# Designing a minibinder for amino-acid acetyltransferase

The target is amino-acid acetyltransferase.

Target sequence: MSVTIRPAKTSDIKAIRAIIDTYSLQRRLLSKETVMLYEDVQEFFVAEKDNKVIGCGALHVLWEDLGEVRTVAVVEEFRGQNIGHQIMSAIIDRAQSLGLKRLFCLTFETGFFGKHGFTEIHGAPVEPEVYQQLLRSYDEGIAEFLDLESVKPNTLGNTRMLKIL

Starting binder: SPYPNGEMELSLRVTEEQIRRSVEDFEERTGVRFELVIEPERIDGRDFHYARIRLLNHENLTDFQVERLMRRLGYRLHQMAFSPQ

Here is the predicted structure of the unmutated complex.
């Protein structure tokens, strides 16, 4: 059966939660985190095969021209089948339709995002007025985008990457 | 406070070294220090690492400062664990 990429529905949130839990699990707060996924349902796309959700990914808008790609994950048994790339294509199409000019991500998977035109960045390439507005946000992705203390380039885990649309 | 005693617990599908390096990078960027206990853990047939992470000297910070630091570190660790391929 073919894979379909589509916007998430509220009925998909438990499946999205289940995929996330196969990679990262908060020990005591699962119910609370699930409600946050419902709040963010409109950001998500799902990959569906045989009426089962087998992958997900999110586009979060940070500013008029700036978004963040989050939570791109594929069910283990379906890895290696380009499903993550199909999710990314849907996210990029959505970002363009919204009028975004740039996409940010924080990732360990630099090869994967690199295939979609993301490149590593240093600093926060925004105008001063936008910078001051972003400082007021409690969003963790914005905090990572604004990382002003990035003076050591040899970090092994997380890479801050940007794509120009 | 969502982080009593400046502490959180995570289970992550990454290596112990990746967790330690991510925490060390965050310590260097922010100037704060963490106590870190990492143990292998098997959940639903998958190999995780359990991590208990406690902000040192958290009593010298406001609840807001503690929450912000812990949420940021948690986000970095969480984002590292996903596999898009």
């Amino acid at each position: 059966m073919s894979v379909t990429i589509r916007p998430a529905k509220t009925s998909d949130i438990k499946a999205i939660r289940a995929i996330i839990d196969t990679y990262s699990l908060q020990r005591r707060l699962l119910s609370k985190e699930t409600v946050m996924l419902y709040e963010d349902v409109q950001e998500f796309f799902v990959a569906e095969k045989d009426n089962k959700v087998i992958g997900c990914g999110a586009l979060h808008v940070l500013w008029e021209d700036l978004g963040e790609v989050r939570t791109v994950a594929v069910v283990e048994e379906f890895r290696g089948q380009n499903i993550g790339h199909q999710i990314m294509s849907a996210i990029i199409d959505r970002a363009q339709s919204l009028g975004l000019k740039r996409l940010f991500c924080l990732t360990f998977e630099t090869g994967f995002f690199g295939k979609h035109g993301f490149t590593e960045i240093h600093g926060a390439p925004v105008e001063p007025e936008v910078y001051q507005q972003l400082l007021r946000s409690y969003d963790e992705g914005i905090a990572e985008f604004l990382d002003l203390e990035s003076v050591k380039p040899n970090t092994l885990g997380n890479t801050r990457m940007l794509k120009i649309l | 406070s969502p982080y009593p005693n400046g502490e959180m617990e995570l289970s992550l599908r990454v290596t112990e070294e990746q967790i330690r390096r991510s925490v060390e990078d965050f310590e260097e960027r922010t100037g704060v220090r963490f106590e870190l206990v990492i143990e292998p853990e098997r959940i639903d047939g998958r190999d995780f690492h359990y991590a208990r992470i406690r902000l040192l000297n958290h009593e010298n910070l406001t609840d807001f400062q503690v929450e912000r630091l812990m949420r940021r570190l948690g986000y970095r660790l969480h984002q590292m664990a996903f596999s898009p391929q």

All structures and binding effects here are computed rather than measured, and may be mistaken.

## Trial 1

Binder L10, on the first strand, rests against target Q26, while H78, on the second helix, hydrogen-bonds to target S24. What does L10I/H78Q do?

Predicted affinity increases, and this design becomes the running best. I10 still meets Q26, and Q78 lies against S24 without the hydrogen bond. These contacts neither explain the gain nor show which mutation provides it.

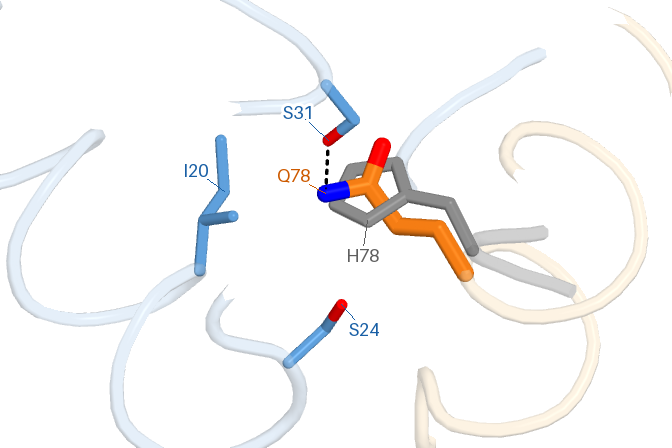
H78Q near target I20, S24 and S31, with the old side chain gray, the new one orange and target residues blue. Only one of the repeated predictions is pictured each time, with dashes for its possible hydrogen bonds; the discussion ignores those that don't recur across predictions.

## Trial 2

Binder E28, on the first helix, forms a salt bridge with target K152, and R68, on the second, hydrogen-bonds to the backbone of target S137. How does E28R/R68H compare with the running best?

It is expected to reduce affinity and is dropped. Both bonds disappear: R28 only grazes target V151 and N154, and H68 grazes E149. Placing a positive charge near a lysine may contribute.

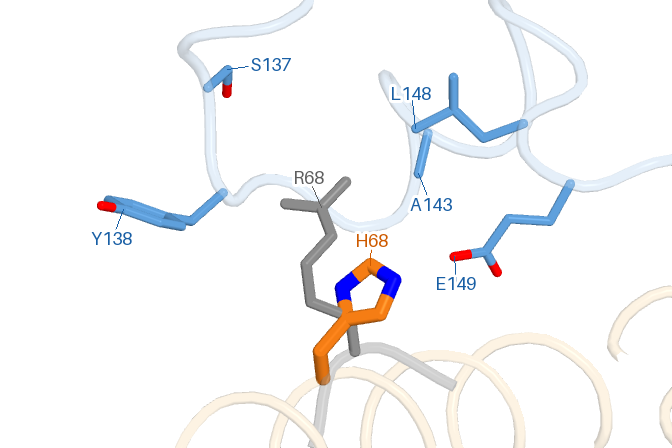
R68H with target S137, Y138, A143, L148 and E149.

## Trial 3

Binder M8, on the first strand, has no lasting target contact, and S22, on the first helix, brushes target N158. What follows from M8F/S22V?

Predicted affinity is essentially unchanged, so the running best stays. F8 also finds no partner. V22 settles against target F108, but binder S83 loses a hydrogen bond to target R79, so gains and losses may cancel.

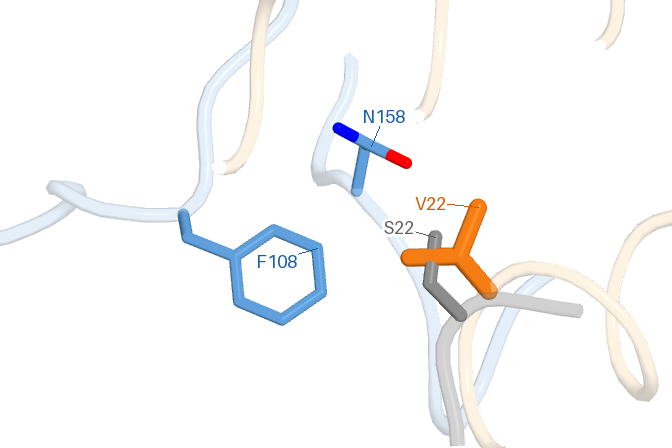
S22V beside target F108 and N158.

## Trial 4

On the first helix, binder R29 makes a salt bridge with target D147 and a backbone hydrogen bond with V151. Its neighbor T30 skims target E149 and V151. What is the effect of R29K/T30D?

The pair is predicted to diminish binding and is discarded. K29 keeps the salt bridge but not the backbone bond, and D30 has no stable contact. An added carboxylate may be unwelcome beside this acidic target loop.

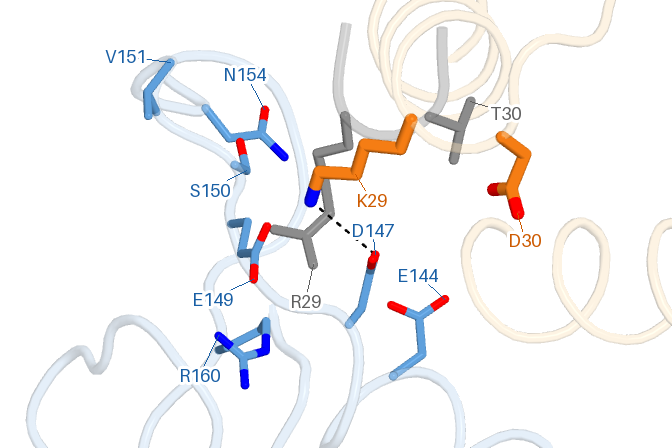
R29K/T30D near target D147, E149, S150 and V151.

## Trial 5

Binder E28 pairs with target K152, and A81, on the second helix, sits against target Y23. How does E28N/A81F fare?

Predicted affinity decreases, leaving the running best in place. N28 touches K152 without a salt bridge. F81 reaches target Y23 and S24, but binder Q78 loses S24, and F82 loses I20 and Y23. The large ring probably displaces its neighbors.

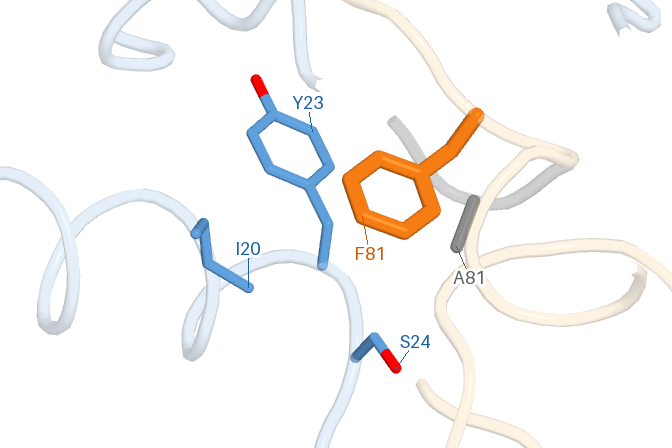
A81F with target I20, Y23 and S24.

## Trial 6

Binder I10 contacts target Q26, and P84, in the C-terminal tail, nestles against target V72, E109 and F112. What happens with I10Y/P84L?

The mutations are expected to reduce affinity and are not kept. Y10 gains a hydrogen bond to Q26, but L84 loses E109, and binder S83 loses its backbone bond to target V74. Proline's rigid ring may hold the tail in position.

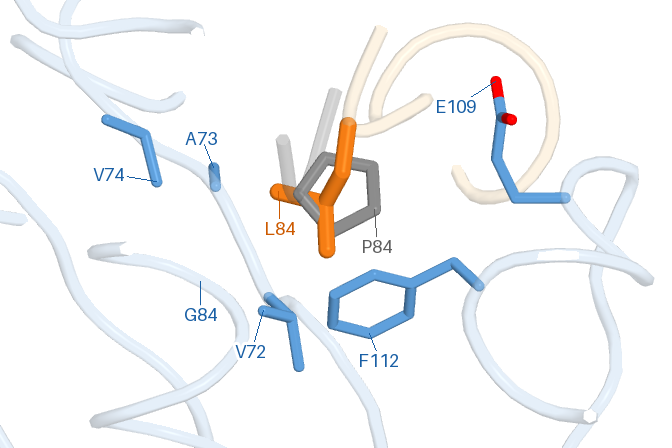
P84L among target V72, V74, E109 and F112.

## Trial 7

Binder I43, on the second strand, leans on target L25, and Q78 leans on target S24. What does shortening both with I43V/Q78N do?

Predicted affinity holds about level, and the running best is retained. V43 still reaches L25, while N78 hydrogen-bonds to S24. Both sites seem to tolerate a slightly smaller side chain of similar chemistry.

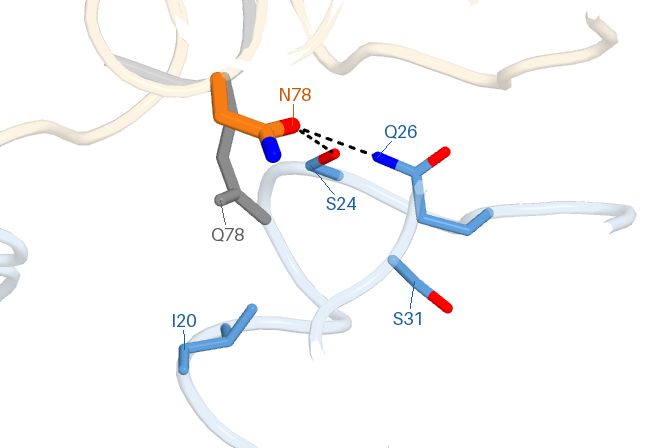
Q78N near target I20, S24, Q26 and S31.

## Trial 8

Binder R68 bonds to the backbone of target S137. In the tail, S83 touches target Y23 and hydrogen-bonds to R79 and the V74 backbone. What comes of R68N/S83R?

Little change in binding is predicted, and neither mutation is adopted. N68 loses steady contact. R83 keeps the backbone bond and gains a salt bridge with target E109, but repulsion from target R79 may offset it.

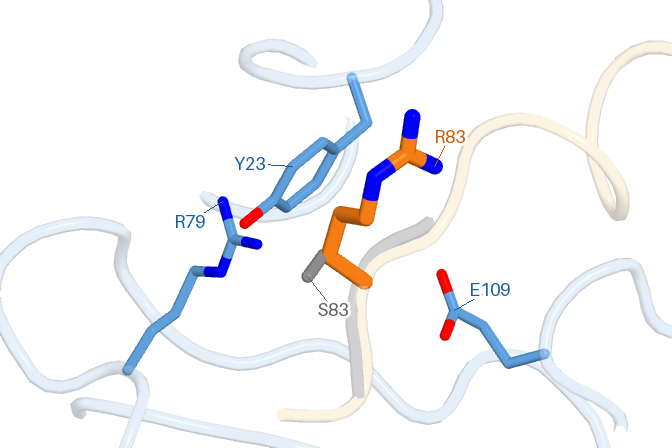
S83R with target Y23, R79 and E109.

## Trial 9

Binder R29 engages target D147 and V151, while Q78 rests on target S24. How does R29T/Q78Y perform?

Predicted affinity decreases, so the pair is set aside. T29 loses the salt bridge and backbone bond, and Y78 shifts to target I20 and K32. Both replacements of R29 accompany weaker predicted binding, suggesting that arginine suits this loop, though neither is tested alone.

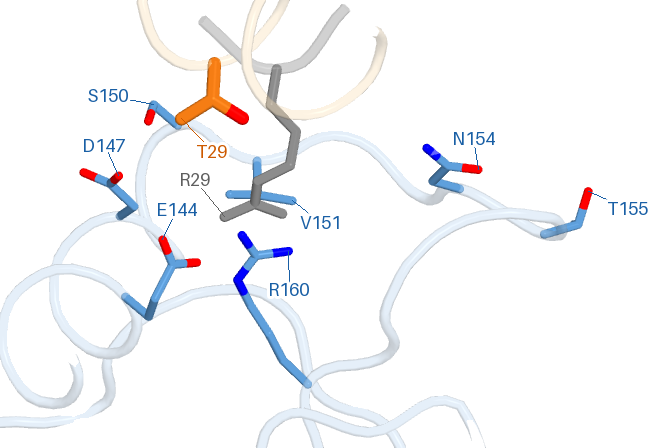
R29T near target D147, S150, V151 and N154.

## Trial 10

Binder G74, on the second helix, makes no steady contact. F82, just past that helix, lies among target I20, Y23, T71 and A73. What does G74Q/F82L do?

It is predicted to boost binding and becomes the running best, retaining L10I/H78Q. Q74 hydrogen-bonds to target Q26, which binder I10 no longer contacts, and L82 keeps the partners of F82. The new bond, glutamine's greater helix preference or leucine's fit could each contribute.

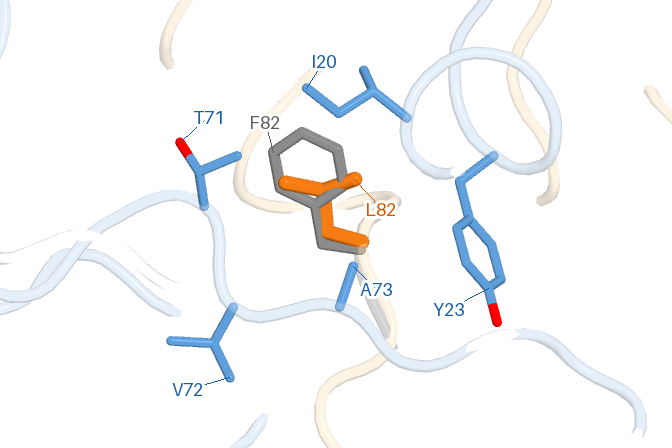
F82L among target I20, Y23, T71 and A73.

## Trial 11

In the running best, binder R68 lies against target Y138, and M80, on the same helix, meets target F108. What is the result of R68H/M80L?

This combination is expected to reduce affinity and is not carried forward. H68 exchanges Y138 for a hydrogen bond to target E149, while L80 still meets F108. Branched leucine may fit the ring less well than flexible methionine, but the contacts leave the cause unclear.

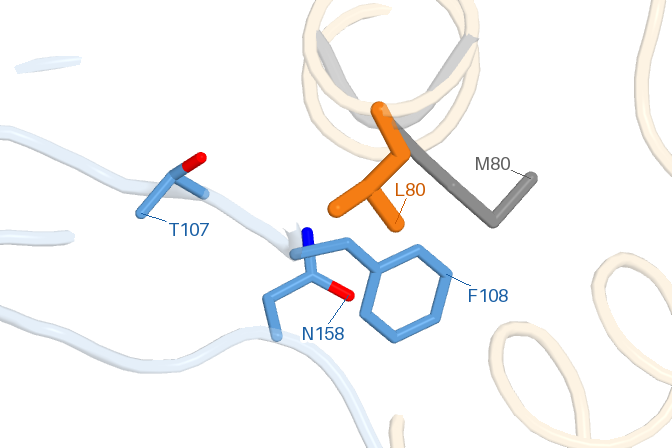
M80L beside target T107, F108 and N158.

## Trial 12

Binder E28 now only brushes target V151 and K152, and A81 still sits against target Y23. How does E28M/A81I compare?

Predicted affinity decreases sharply, and the running best stands. M28 contacts K152, and I81 reaches target Y23 and S24. However, binder L82 loses target I20, and Q79 loses its bond to the target T71 backbone. As in trial 5, extra bulk at position 81 seems to unseat nearby residues, although position 28 changes both times.

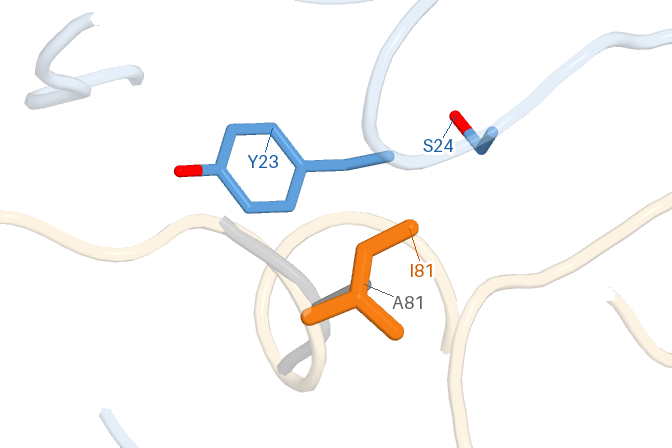
A81I against target Y23 and S24.

## Trial 13

Binder R68 contacts target Y138, and P84 contacts target V72, E109 and F112. What follows from R68F/P84L?

The pair is predicted to diminish binding greatly and is dropped. F68 covers target Y138 and A143, but L84 merely grazes E109. The backbone bond from binder S83 to target V74 vanishes, as in trial 6, again suggesting that proline positions the tail.

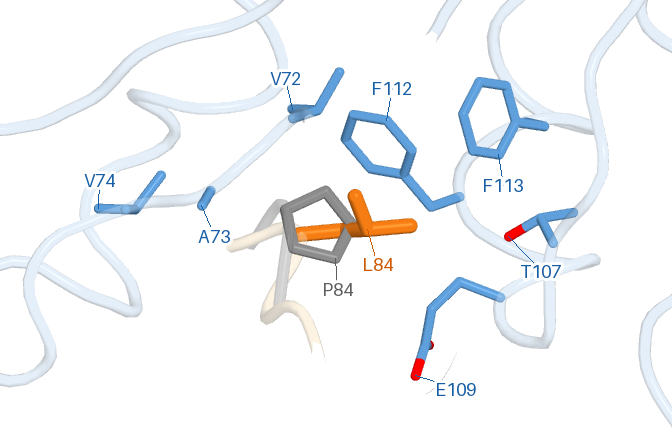
P84L near target V72, V74, E109 and F112.

## Trial 14

On the first helix, binder D25 skims target N154, and E28 skims target V151 and K152. What does removing both negative charges with D25N/E28H do?

Predicted affinity stays about the same, as does the running best. N25 brushes target G157, and H28 rests on V151. Glutamate at position 28 therefore looks dispensable here, which points toward A81I as the likelier cause of the drop in trial 12.

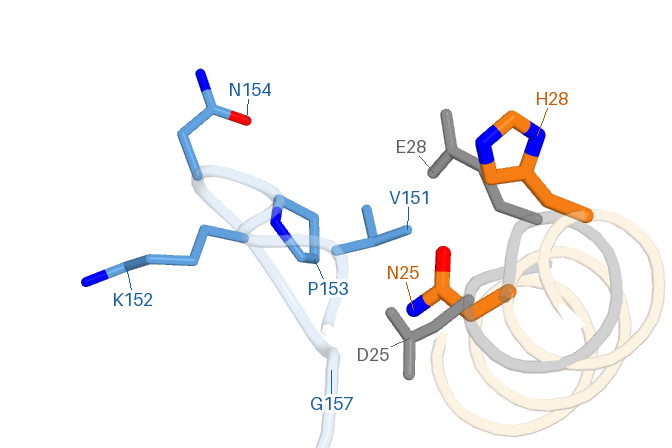
D25N/E28H near target V151, K152, N154 and G157.

## Trial 15

Binder L12, on the first strand, presses against target S24, and R71, on the second helix, lies along target E140. What is the effect of L12G/R71M?

It is expected to reduce affinity substantially and is not kept. G12 hardly reaches target Y23 and S24, and binder A81 loses Y23. M71 still touches E140 but cannot complement its charge. Glycine may also loosen a strand that pairs with the target backbone, so either mutation could be responsible.

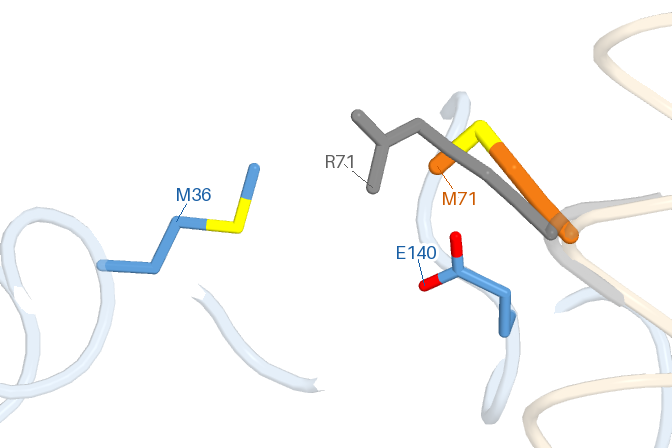
R71M with target M36 and E140.

## What the predictions favor

The best design overall comes from trial 10. It carries L10I/G74Q/H78Q/F82L and has higher predicted affinity than the start.

Final binder: SPYPNGEMEISLRVTEEQIRRSVEDFEERTGVRFELVIEPERIDGRDFHYARIRLLNHENLTDFQVERLMRRLQYRLQQMALSPQ

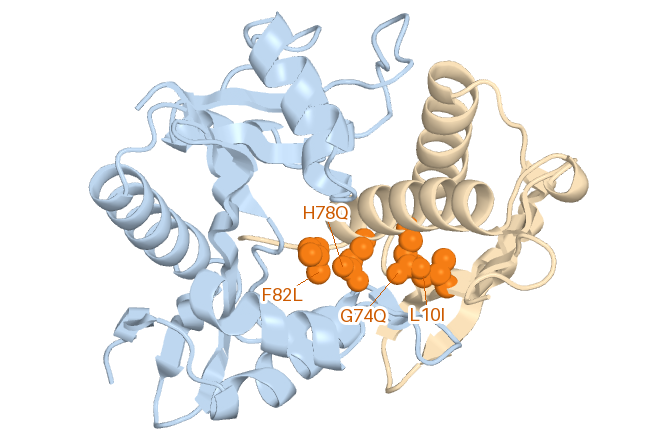
The final complex, with the target pale blue, the binder pale orange and side chains that differ from the start as orange spheres.

The predictions favor a binder strand whose backbone, at positions 9, 11 and 13, pairs with target R27, L25 and Y23, with leucine rather than glycine at position 12. Binder E41 complements target R27, while R13 and R46 complement target E76.

On the helices, they favor arginines facing acidic residues: binder R29 at target D147, R71 at E140, and R72 and R76 at E144. Binder Y75, never varied, hydrogen-bonds to target E68 and R70 and lies against L106. Glutamine suits position 74, near target Q26, and glutamine or asparagine suits position 78, near target S24.

Toward the tail, they favor methionine at 80 against target F108, a small alanine at 81 against Y23, leucine at 82 among I20, Y23, T71 and A73, and proline at 84, apparently supporting the backbone bond to target V74.

Because mutations come in pairs, these preferences are inferences. The changes to avoid are added bulk at 81, loss of P84 or R29, and stripping L12 and R71 together, even when a replacement offers a new contact of its own.